Side-chain replacements in a nanobody against PurS

The surface that this nanobody covered in the models combined one face of a helix, the edge of a β-strand and part of a loop. It belongs to PurS, a bacterial subunit of phosphoribosylformylglycinamidine synthase. All structures and binding effects described here were computed, and none was measured.

Target sequence: MKARVEVMLKAGVLDPQGEAVRAALGSLGFAGVNGVRQGKVIELDLAETDAASAEATVRQMCEKLLANTVIESYRISLS

Starting nanobody: EVQLVESGGGLVEAGGSLRLSCVASGLPFSLFSMAWFRQVPGQEREFVSHISSTGGRIYYADSVKGRFTISRDNAKNAMYLQMNELKPDDTAVYYCAATRFILNEVDHPERYQFWGQGTQVTVSS

The predicted pose of the binder on its target:
């Protein structure tokens, strides 16, 4: 089955890359951009076929590697 | 059209009990995680409880743990909140919320996709 993991910085966590993108967009003439926040999408192709087992395993992957849960949040979709 | 409809609110004396219901339509309920939030006017919504789509993962706010019990009946497209030993501090509008996503942080209202209109719970001293 497949898992889609979306990882974003938590609310209130500074995003220097997002700020750099905001500033660059302004320099390119795109007015009205008040903020930019970036994240990552990780798509996993899993051998597991049981949704409950897949959820438990992907949560552990996120906690151990895919996200820094001190400063990032994640959400998982299974398909 | 997705609709979440809460019911079961009312006026109750401190120490009493209430059972809230949330009935969902317009979504595949068994695929959705569900939560209860509550709000006092002029304050932000406060997390109460969360239940995963299968019921296998359940979370409670510390302030309600041991007194409130969340449950769901996927055959009836319904979620419930049994509230026991009610306190005046539990007085609020209680909202049903839903998300299709598996979340690591369940207590943030902005992470939920659909909301009910709320049911008033008033606990008198």
């Amino acid at each position: 089955m497949k898992a889609r993991v979306e990882v974003m910085l938590k609310a209130g966590v500074l995003d220097p890359q997002g700020e750099a993108v905001r500033a660059a967009l302004g320099s390119l003439g795109f007015a009205g951009v008040n903020g930019v926040r970036q994240g990552k999408v990780i798509e996993l192709d899993l051998a597991e076929t049981d949704a409950a087992s897949a959820e438990a395993t992907v949560r552990q992957m996120c906690e151990k590697l895919l996200a820094n849960t001190v400063i990032e949040s994640y959400r998982i979709s299974l398909s | 059209e997705v609709q979440l409809v809460e019911s079961g609110g009312g006026l109750v004396e401190a120490g009493g009990s209430l059972r809230l219901s949330c009935v969902a339509s317009g979504l595949p309920f068994s695929l959705f995680s569900m939560a209860w939030f509550r709000q006092v006017p002029g304050q932000e919504r406060e997390f109460v409880s969360h239940i995963s789509s299968t019921g296998g993962r359940i979370y409670y706010a510390d302030s309600v743990k041991g007194r409130f019990t969340i449950s769901r009946d996927n055959a009836k497209n319904a979620m419930y909140l049994q509230m026991n030993e009610l306190k005046p501090d539990d007085t609020a509008v209680y909202y049903c919320a839903a998300t299709r996503f598996i979340l690591n942080e369940v207590d943030h209202p902005e992470r939920y996709q659909f909301w009910g209109q709320g049911t008033q719970v008033t606990v008198s001293s």

Residues are numbered sequentially along each chain, without an antibody numbering scheme. The target's helix presented A51, A52, E55 and R59, its strand ran from S73 to L78, and the loop supplied K10. The binder's CDR3 lay along the strand, with CDR2 facing the helix. Each candidate was made from the best design so far, called the reference, and compared with it.

Candidate 1. As a variant of the reference, Y59L was predicted to be an equally effective binder. The binder's Y59, in CDR2, had only grazed the target's R59, and leucine made no lasting contact. The salt bridge from binder R57 to target E55 also disappeared, so neither it nor the tyrosine ring seemed essential. The starting design remained the reference.

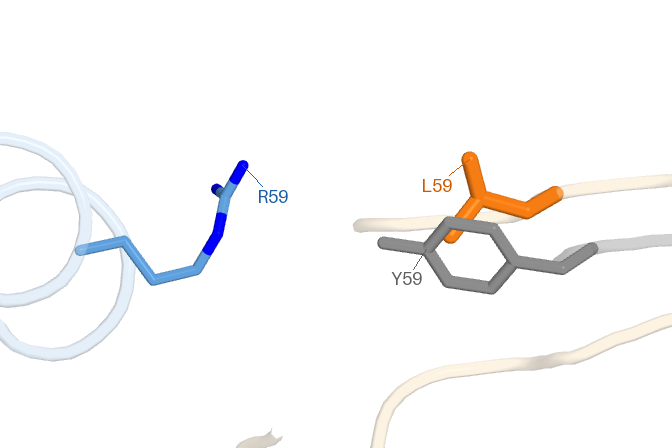
Y59L near target R59, with the old side chain in gray, the new one in orange and target residues in blue. Dashes in these pictures mark polar contacts in a single prediction; the text goes by what most predictions agree on, which may be fewer bonds.

Candidate 2. The binder with I102V/L103Q was predicted to underperform the reference. In CDR3, I102 had nestled against target E55, I76 and L78 and shared a backbone hydrogen bond with I76, while the backbone of L103 bonded to target R59. The variant could not be placed reliably. Valine may have underfilled the space between helix and strand, but the polar glutamine could also have been responsible. Neither was kept.

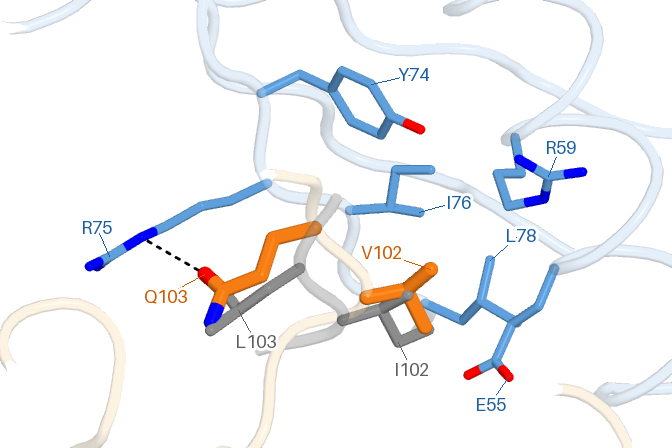
I102V/L103Q with target E55, R59, Y74, R75, I76 and L78.

Candidate 3. The N104D/R111W mutant was classed as reducing predicted affinity. Both CDR3 residues had hydrogen-bonded to the backbone of target Y74, and N104 had also rested against S73 and Y74. Aspartate lacks asparagine's side-chain donor, and tryptophan exchanges a flexible cation for a rigid ring. With no dependable model of the complex, their effects could not be separated, and both were dropped.

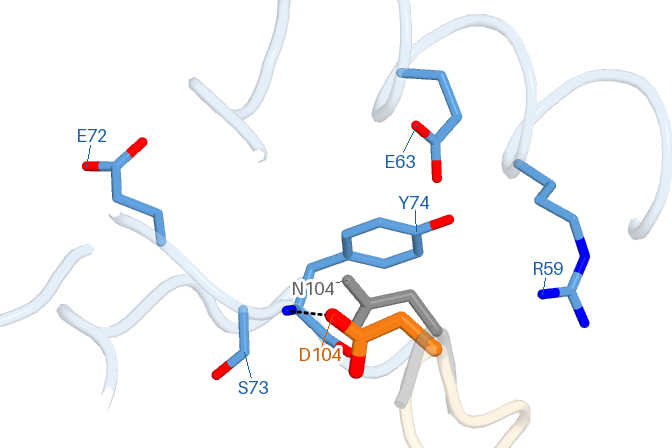
N104D with target R59, E63, E72, S73 and Y74.

Candidate 4. E105S gave a weaker predicted binder than the reference and was discarded. This CDR3 glutamate had lain against target K10 and S73 and formed a salt bridge with the lysine. Serine is short and uncharged, so it probably could supply neither the reach nor the attraction, although its binding geometry remained uncertain.

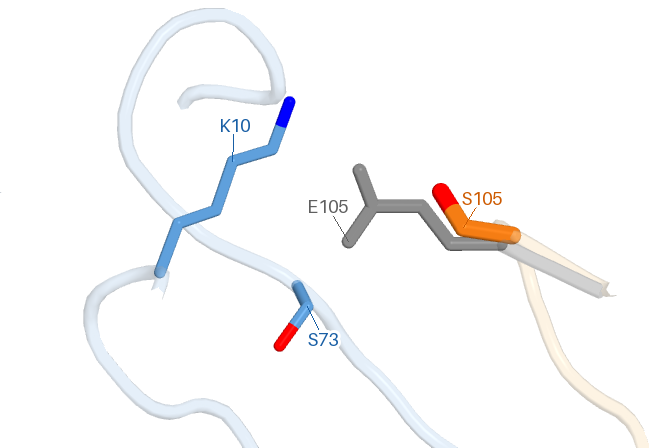
E105S beside target K10 and S73.

Candidate 5. The binder with F101S fell behind the reference in the prediction and was set aside. F101, in CDR3, had leaned on target R75. An aromatic ring offers a broad surface to an arginine side chain, and serine has nothing comparable. That loss was a plausible reason why no convincing complex emerged.

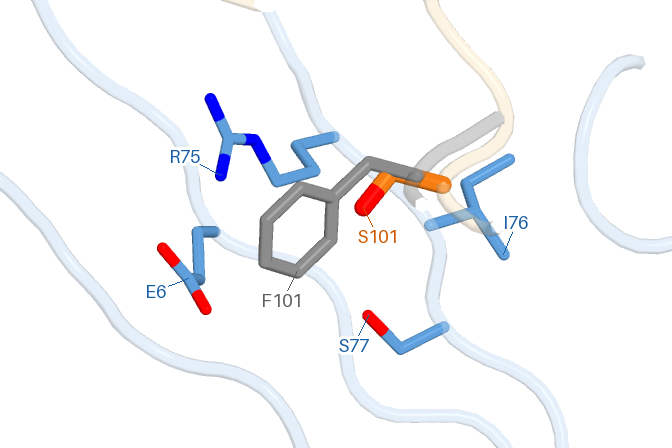
F101S with target E6, R75, I76 and S77.

Candidate 6. R57K/F101N was computed to be affinity-reducing. The binder's R57 had formed a salt bridge with target E55 while lying against the like-charged R59. Lysine kept the charge but lost the flat guanidinium group, and asparagine removed the ring that had met target R75. The variant had no well-defined placement to show which mattered, and neither replacement was retained.

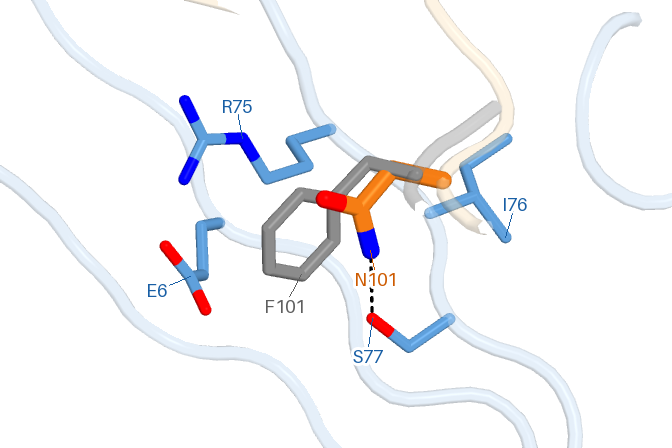
F101N with target E6, R75, I76 and S77.

Candidate 7. As a variant of the reference, L103Y/N104Y was expected to bind more weakly. L103 had bonded through its backbone to target R59, and N104 had fitted against S73 and Y74. Adjacent tyrosines may have been too bulky for a loop running so close to the strand, though the model was too uncertain to establish this. The pair was rejected.

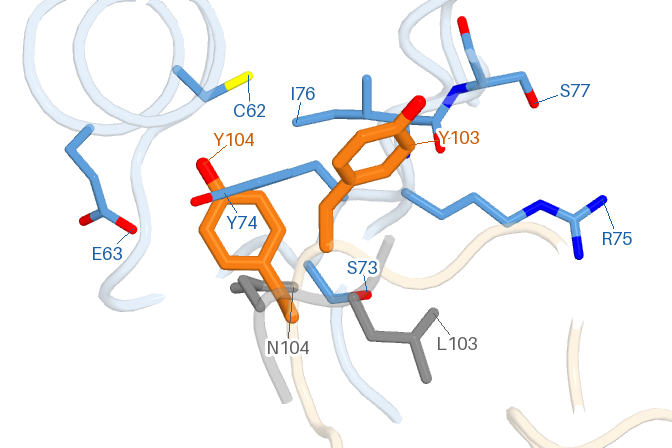
L103Y/N104Y laid onto the earlier design's pose, with target C62, E63 and S73 through S77.

Candidate 8. The binder with F101N alone was predicted to underperform the reference and was not kept. It again lacked a reliable placement, so this replacement could have accounted for candidate 6 without R57K. Serine and asparagine had now given the same outcome, suggesting that a small polar group could not stand in for the ring against target R75.

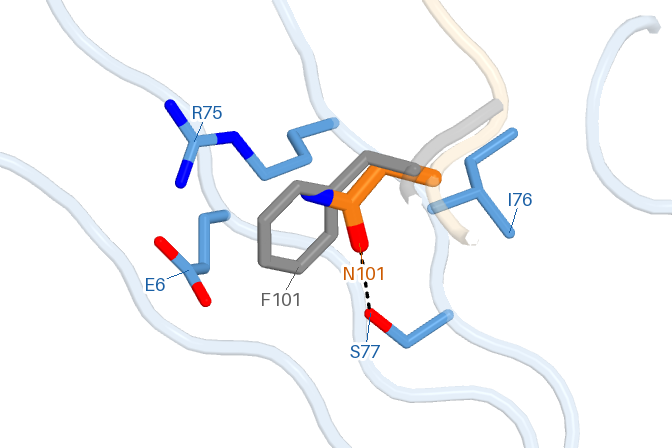
F101N with target E6, R75, I76 and S77.

Candidate 9. L103H fell into the affinity-reducing class by computation, yielded no trustworthy complex and was dropped. The hydrogen bond from L103 to target R59 had used the backbone, which histidine also has, so the contacts did not explain the result. Leucine may have helped to hold CDR3 in shape.

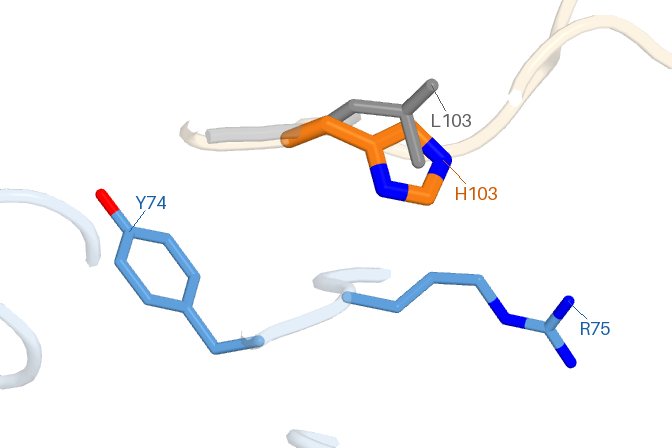
L103H near target Y74 and R75.

Candidate 10. E105D made a weaker predicted binder than the reference, with no settled position on the target. Aspartate preserved the charge that had paired with target K10 but was a methylene shorter. Taken with E105S, this suggested that glutamate's reach toward K10 and S73 mattered and that charge alone was insufficient. The glutamate stayed.

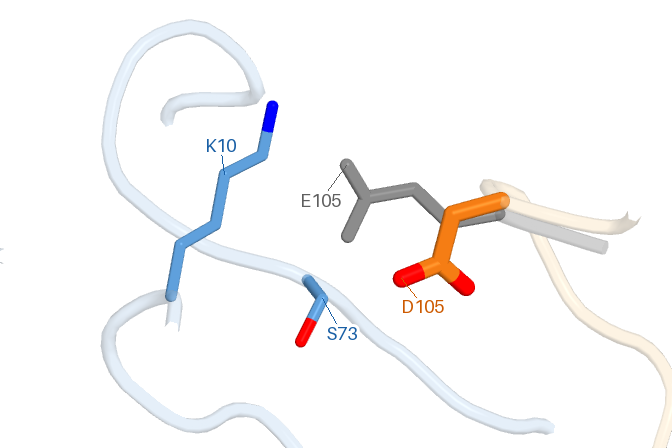
E105D beside target K10 and S73.

Candidate 11. The binder with G56V/N104S was predicted to outbind the reference. In CDR2, G56 had made no stable contact, whereas valine met target A52, a natural nonpolar partner. S104 no longer lay against target S73, but it kept the contact and hydrogen bond with Y74 and added a backbone-to-backbone bond to that residue. The small serine may have let CDR3 settle closer to the strand. Binder I102 also gained contact with target R59, while binder R111 lost its bond to the Y74 backbone. Neither replacement could be credited alone, and both entered the new reference.

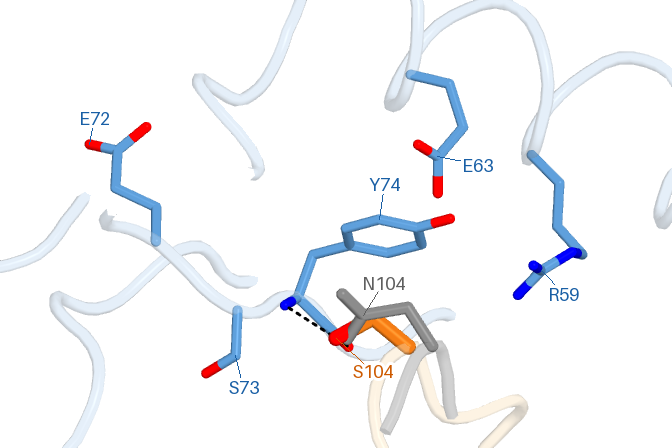
N104S with target R59, E63, E72, S73 and Y74.

Candidate 12. The R111W mutant was classed as lowering predicted affinity and was discarded. In the current reference, binder R111 hydrogen-bonded to target S73. Tryptophan gave up that bond and lay against target R75 instead. The ring's contact apparently did not compensate for the lost polar interaction.

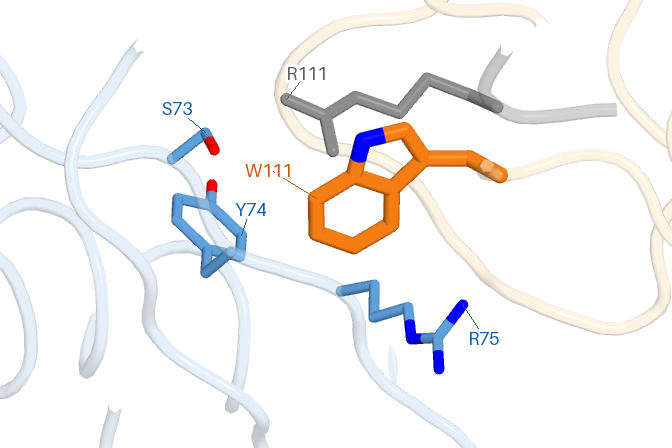
R111W with target S73, Y74 and R75.

Candidate 13. As a variant of the reference, G55T/Y59N was a stronger predicted binder and took its place. Neither glycine nor threonine at binder position 55 made a persistent contact. Binder Y59 had by now formed a hydrogen bond with target R59, which asparagine lost, and binder F101 lost a contact with target S77. The contacts therefore did not explain the gain, which may have come from the conformation of CDR2.

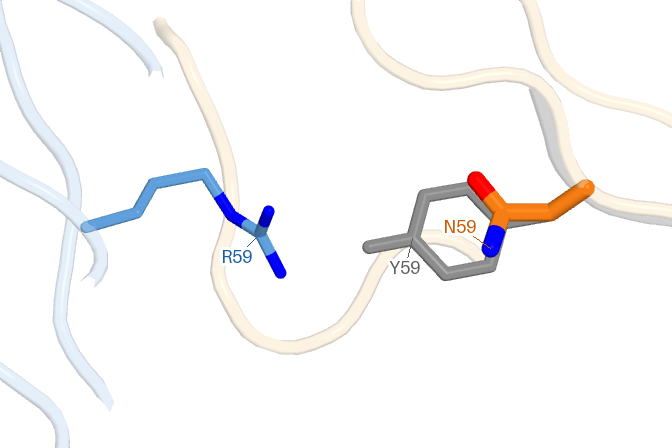
Y59N near target R59.

Candidate 14. The binder with R100K matched the reference in the prediction. This CDR3 arginine had only brushed target S77, and lysine brushed I76 instead. One long cation seemed to serve as well as another at the margin of the interface, and the reference was unchanged.

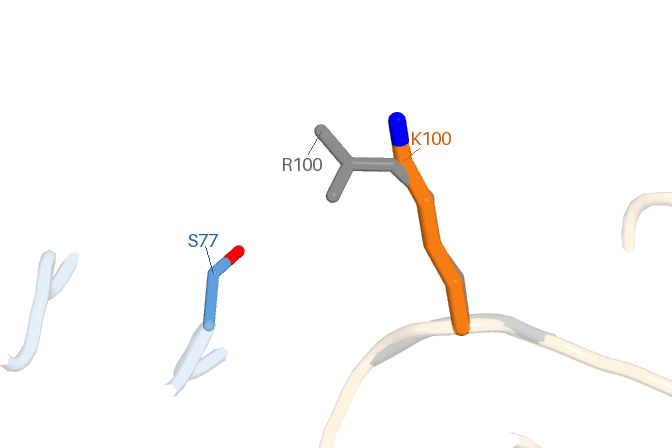
R100K near target S77.

Candidate 15. S52E/L103F was computed to be strongly affinity-reducing and was rejected. Binder S52, in CDR2, had hydrogen-bonded to target E55, so glutamate there would put one negative charge beside another. L103 had only lightly touched target Y74 and R75, but every earlier candidate that altered it had also lost ground. Either replacement could have contributed, and the complex could not be modelled with confidence.

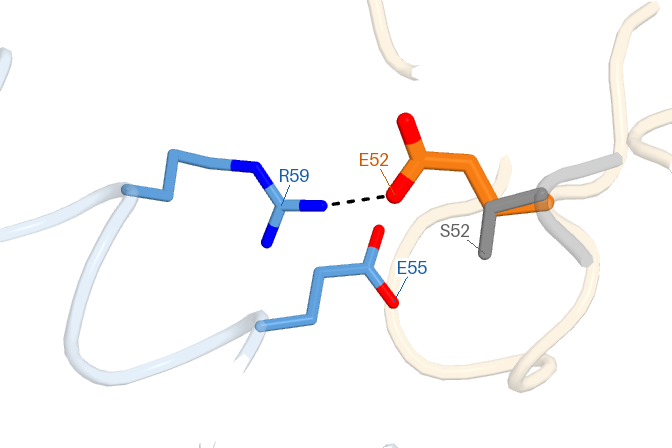
S52E with target E55 and R59.

Candidate 16. I102Q gave a far weaker predicted binder than the reference and was not retained. Glutamine kept the backbone hydrogen bond to target I76 and the contacts with E55 and I76, but lost those with R59 and L78. Binder F101 regained target S77 without rescuing the design. The backbone bond was thus apparently not enough without a nonpolar side chain filling the space between helix and strand.

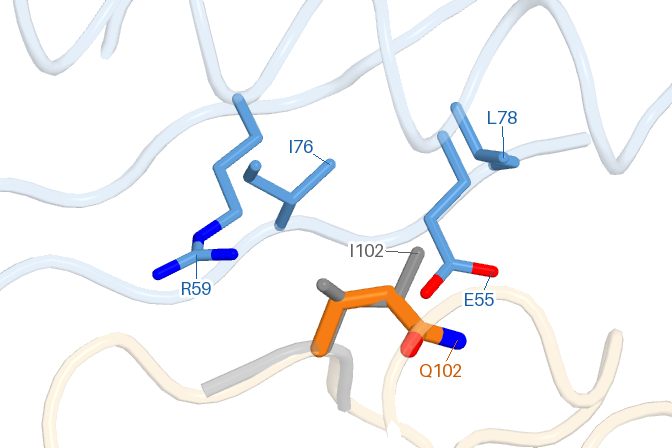
I102Q among target E55, R59, I76 and L78.

Candidate 17. The binder with T54S/R100L was predicted to fall far short of the reference and had no credible placement. In CDR2, T54 had sat against target A51 and A52 and hydrogen-bonded to E55. Serine kept the hydroxyl but lacked the methyl group that probably suited those alanines. Leucine removed the charge at binder position 100, which lysine had preserved, and this might have mattered despite the marginal contact with target S77. The causes could not be separated, and both replacements were dropped.

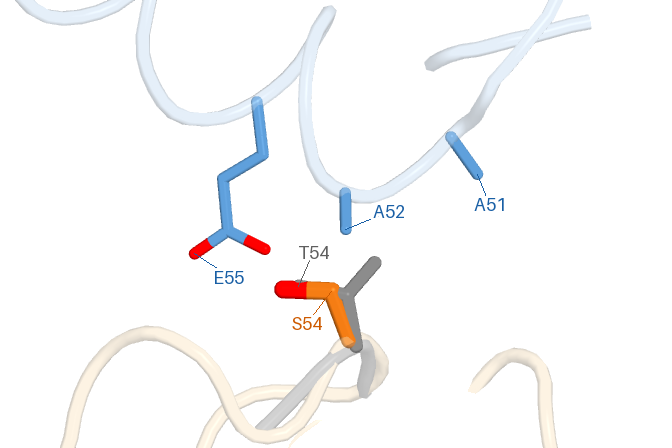
T54S laid onto the earlier design's pose, with target A51, A52 and E55.

Candidate 18. R111E was classed as enhancing predicted affinity and became the reference. The binder exchanged arginine's hydrogen bond to target S73 for a salt bridge from glutamate to target R75. Tryptophan had also reached R75 without benefit, so the opposite charge was the likely advantage.

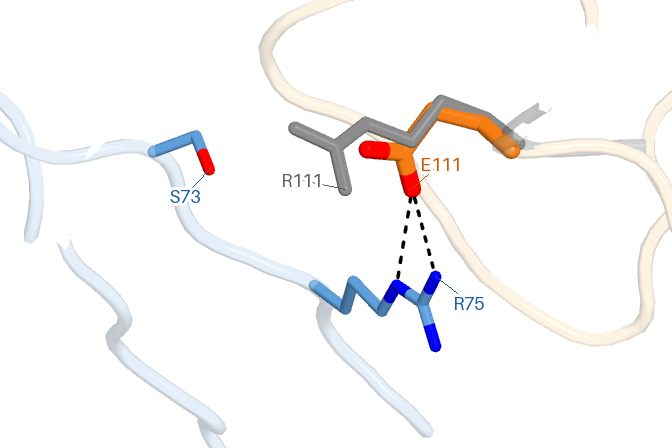
R111E with target S73 and R75.

The best design overall was candidate 18, carrying G55T/G56V/Y59N/N104S/R111E. Its modelled interface was well defined, and it was predicted to bind far better than the starting nanobody.

Final nanobody: EVQLVESGGGLVEAGGSLRLSCVASGLPFSLFSMAWFRQVPGQEREFVSHISSTTVRINYADSVKGRFTISRDNAKNAMYLQMNELKPDDTAVYYCAATRFILSEVDHPEEYQFWGQGTQVTVSS

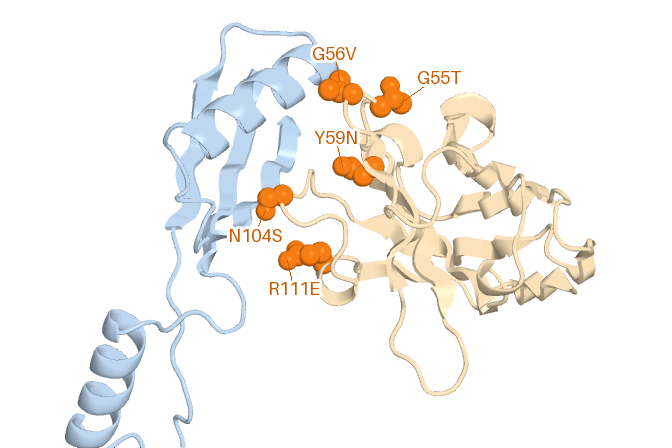
The final complex, with the target in pale blue, the binder in pale orange and side chains that differ from the start as orange spheres.

Along the target's strand, the predictions favored a CDR3 that made backbone hydrogen bonds to Y74 and I76. The binder did best with isoleucine at 102 filling the space between helix and strand and, as part of a paired change, a small serine at 104. Target R75 was best met by the ring of binder F101 and the negative charge of binder E111. Binder position 105 favored a full-length glutamate against target K10 and S73, although the original salt bridge was absent from the final model.

On the helix, the favored design offered the hydroxyls of binder S52 and T54 to target E55, and the small nonpolar surfaces of binder T54 and V56 to the target's alanines. The individual contributions of these residues were not isolated. The predictions argued against small polar residues at binder position 101, glutamine at 102, shorter side chains at 105, tryptophan at 111 and disturbing L103. With less certainty, they also discouraged an acid at 52 and an acidic or bulky residue at 104.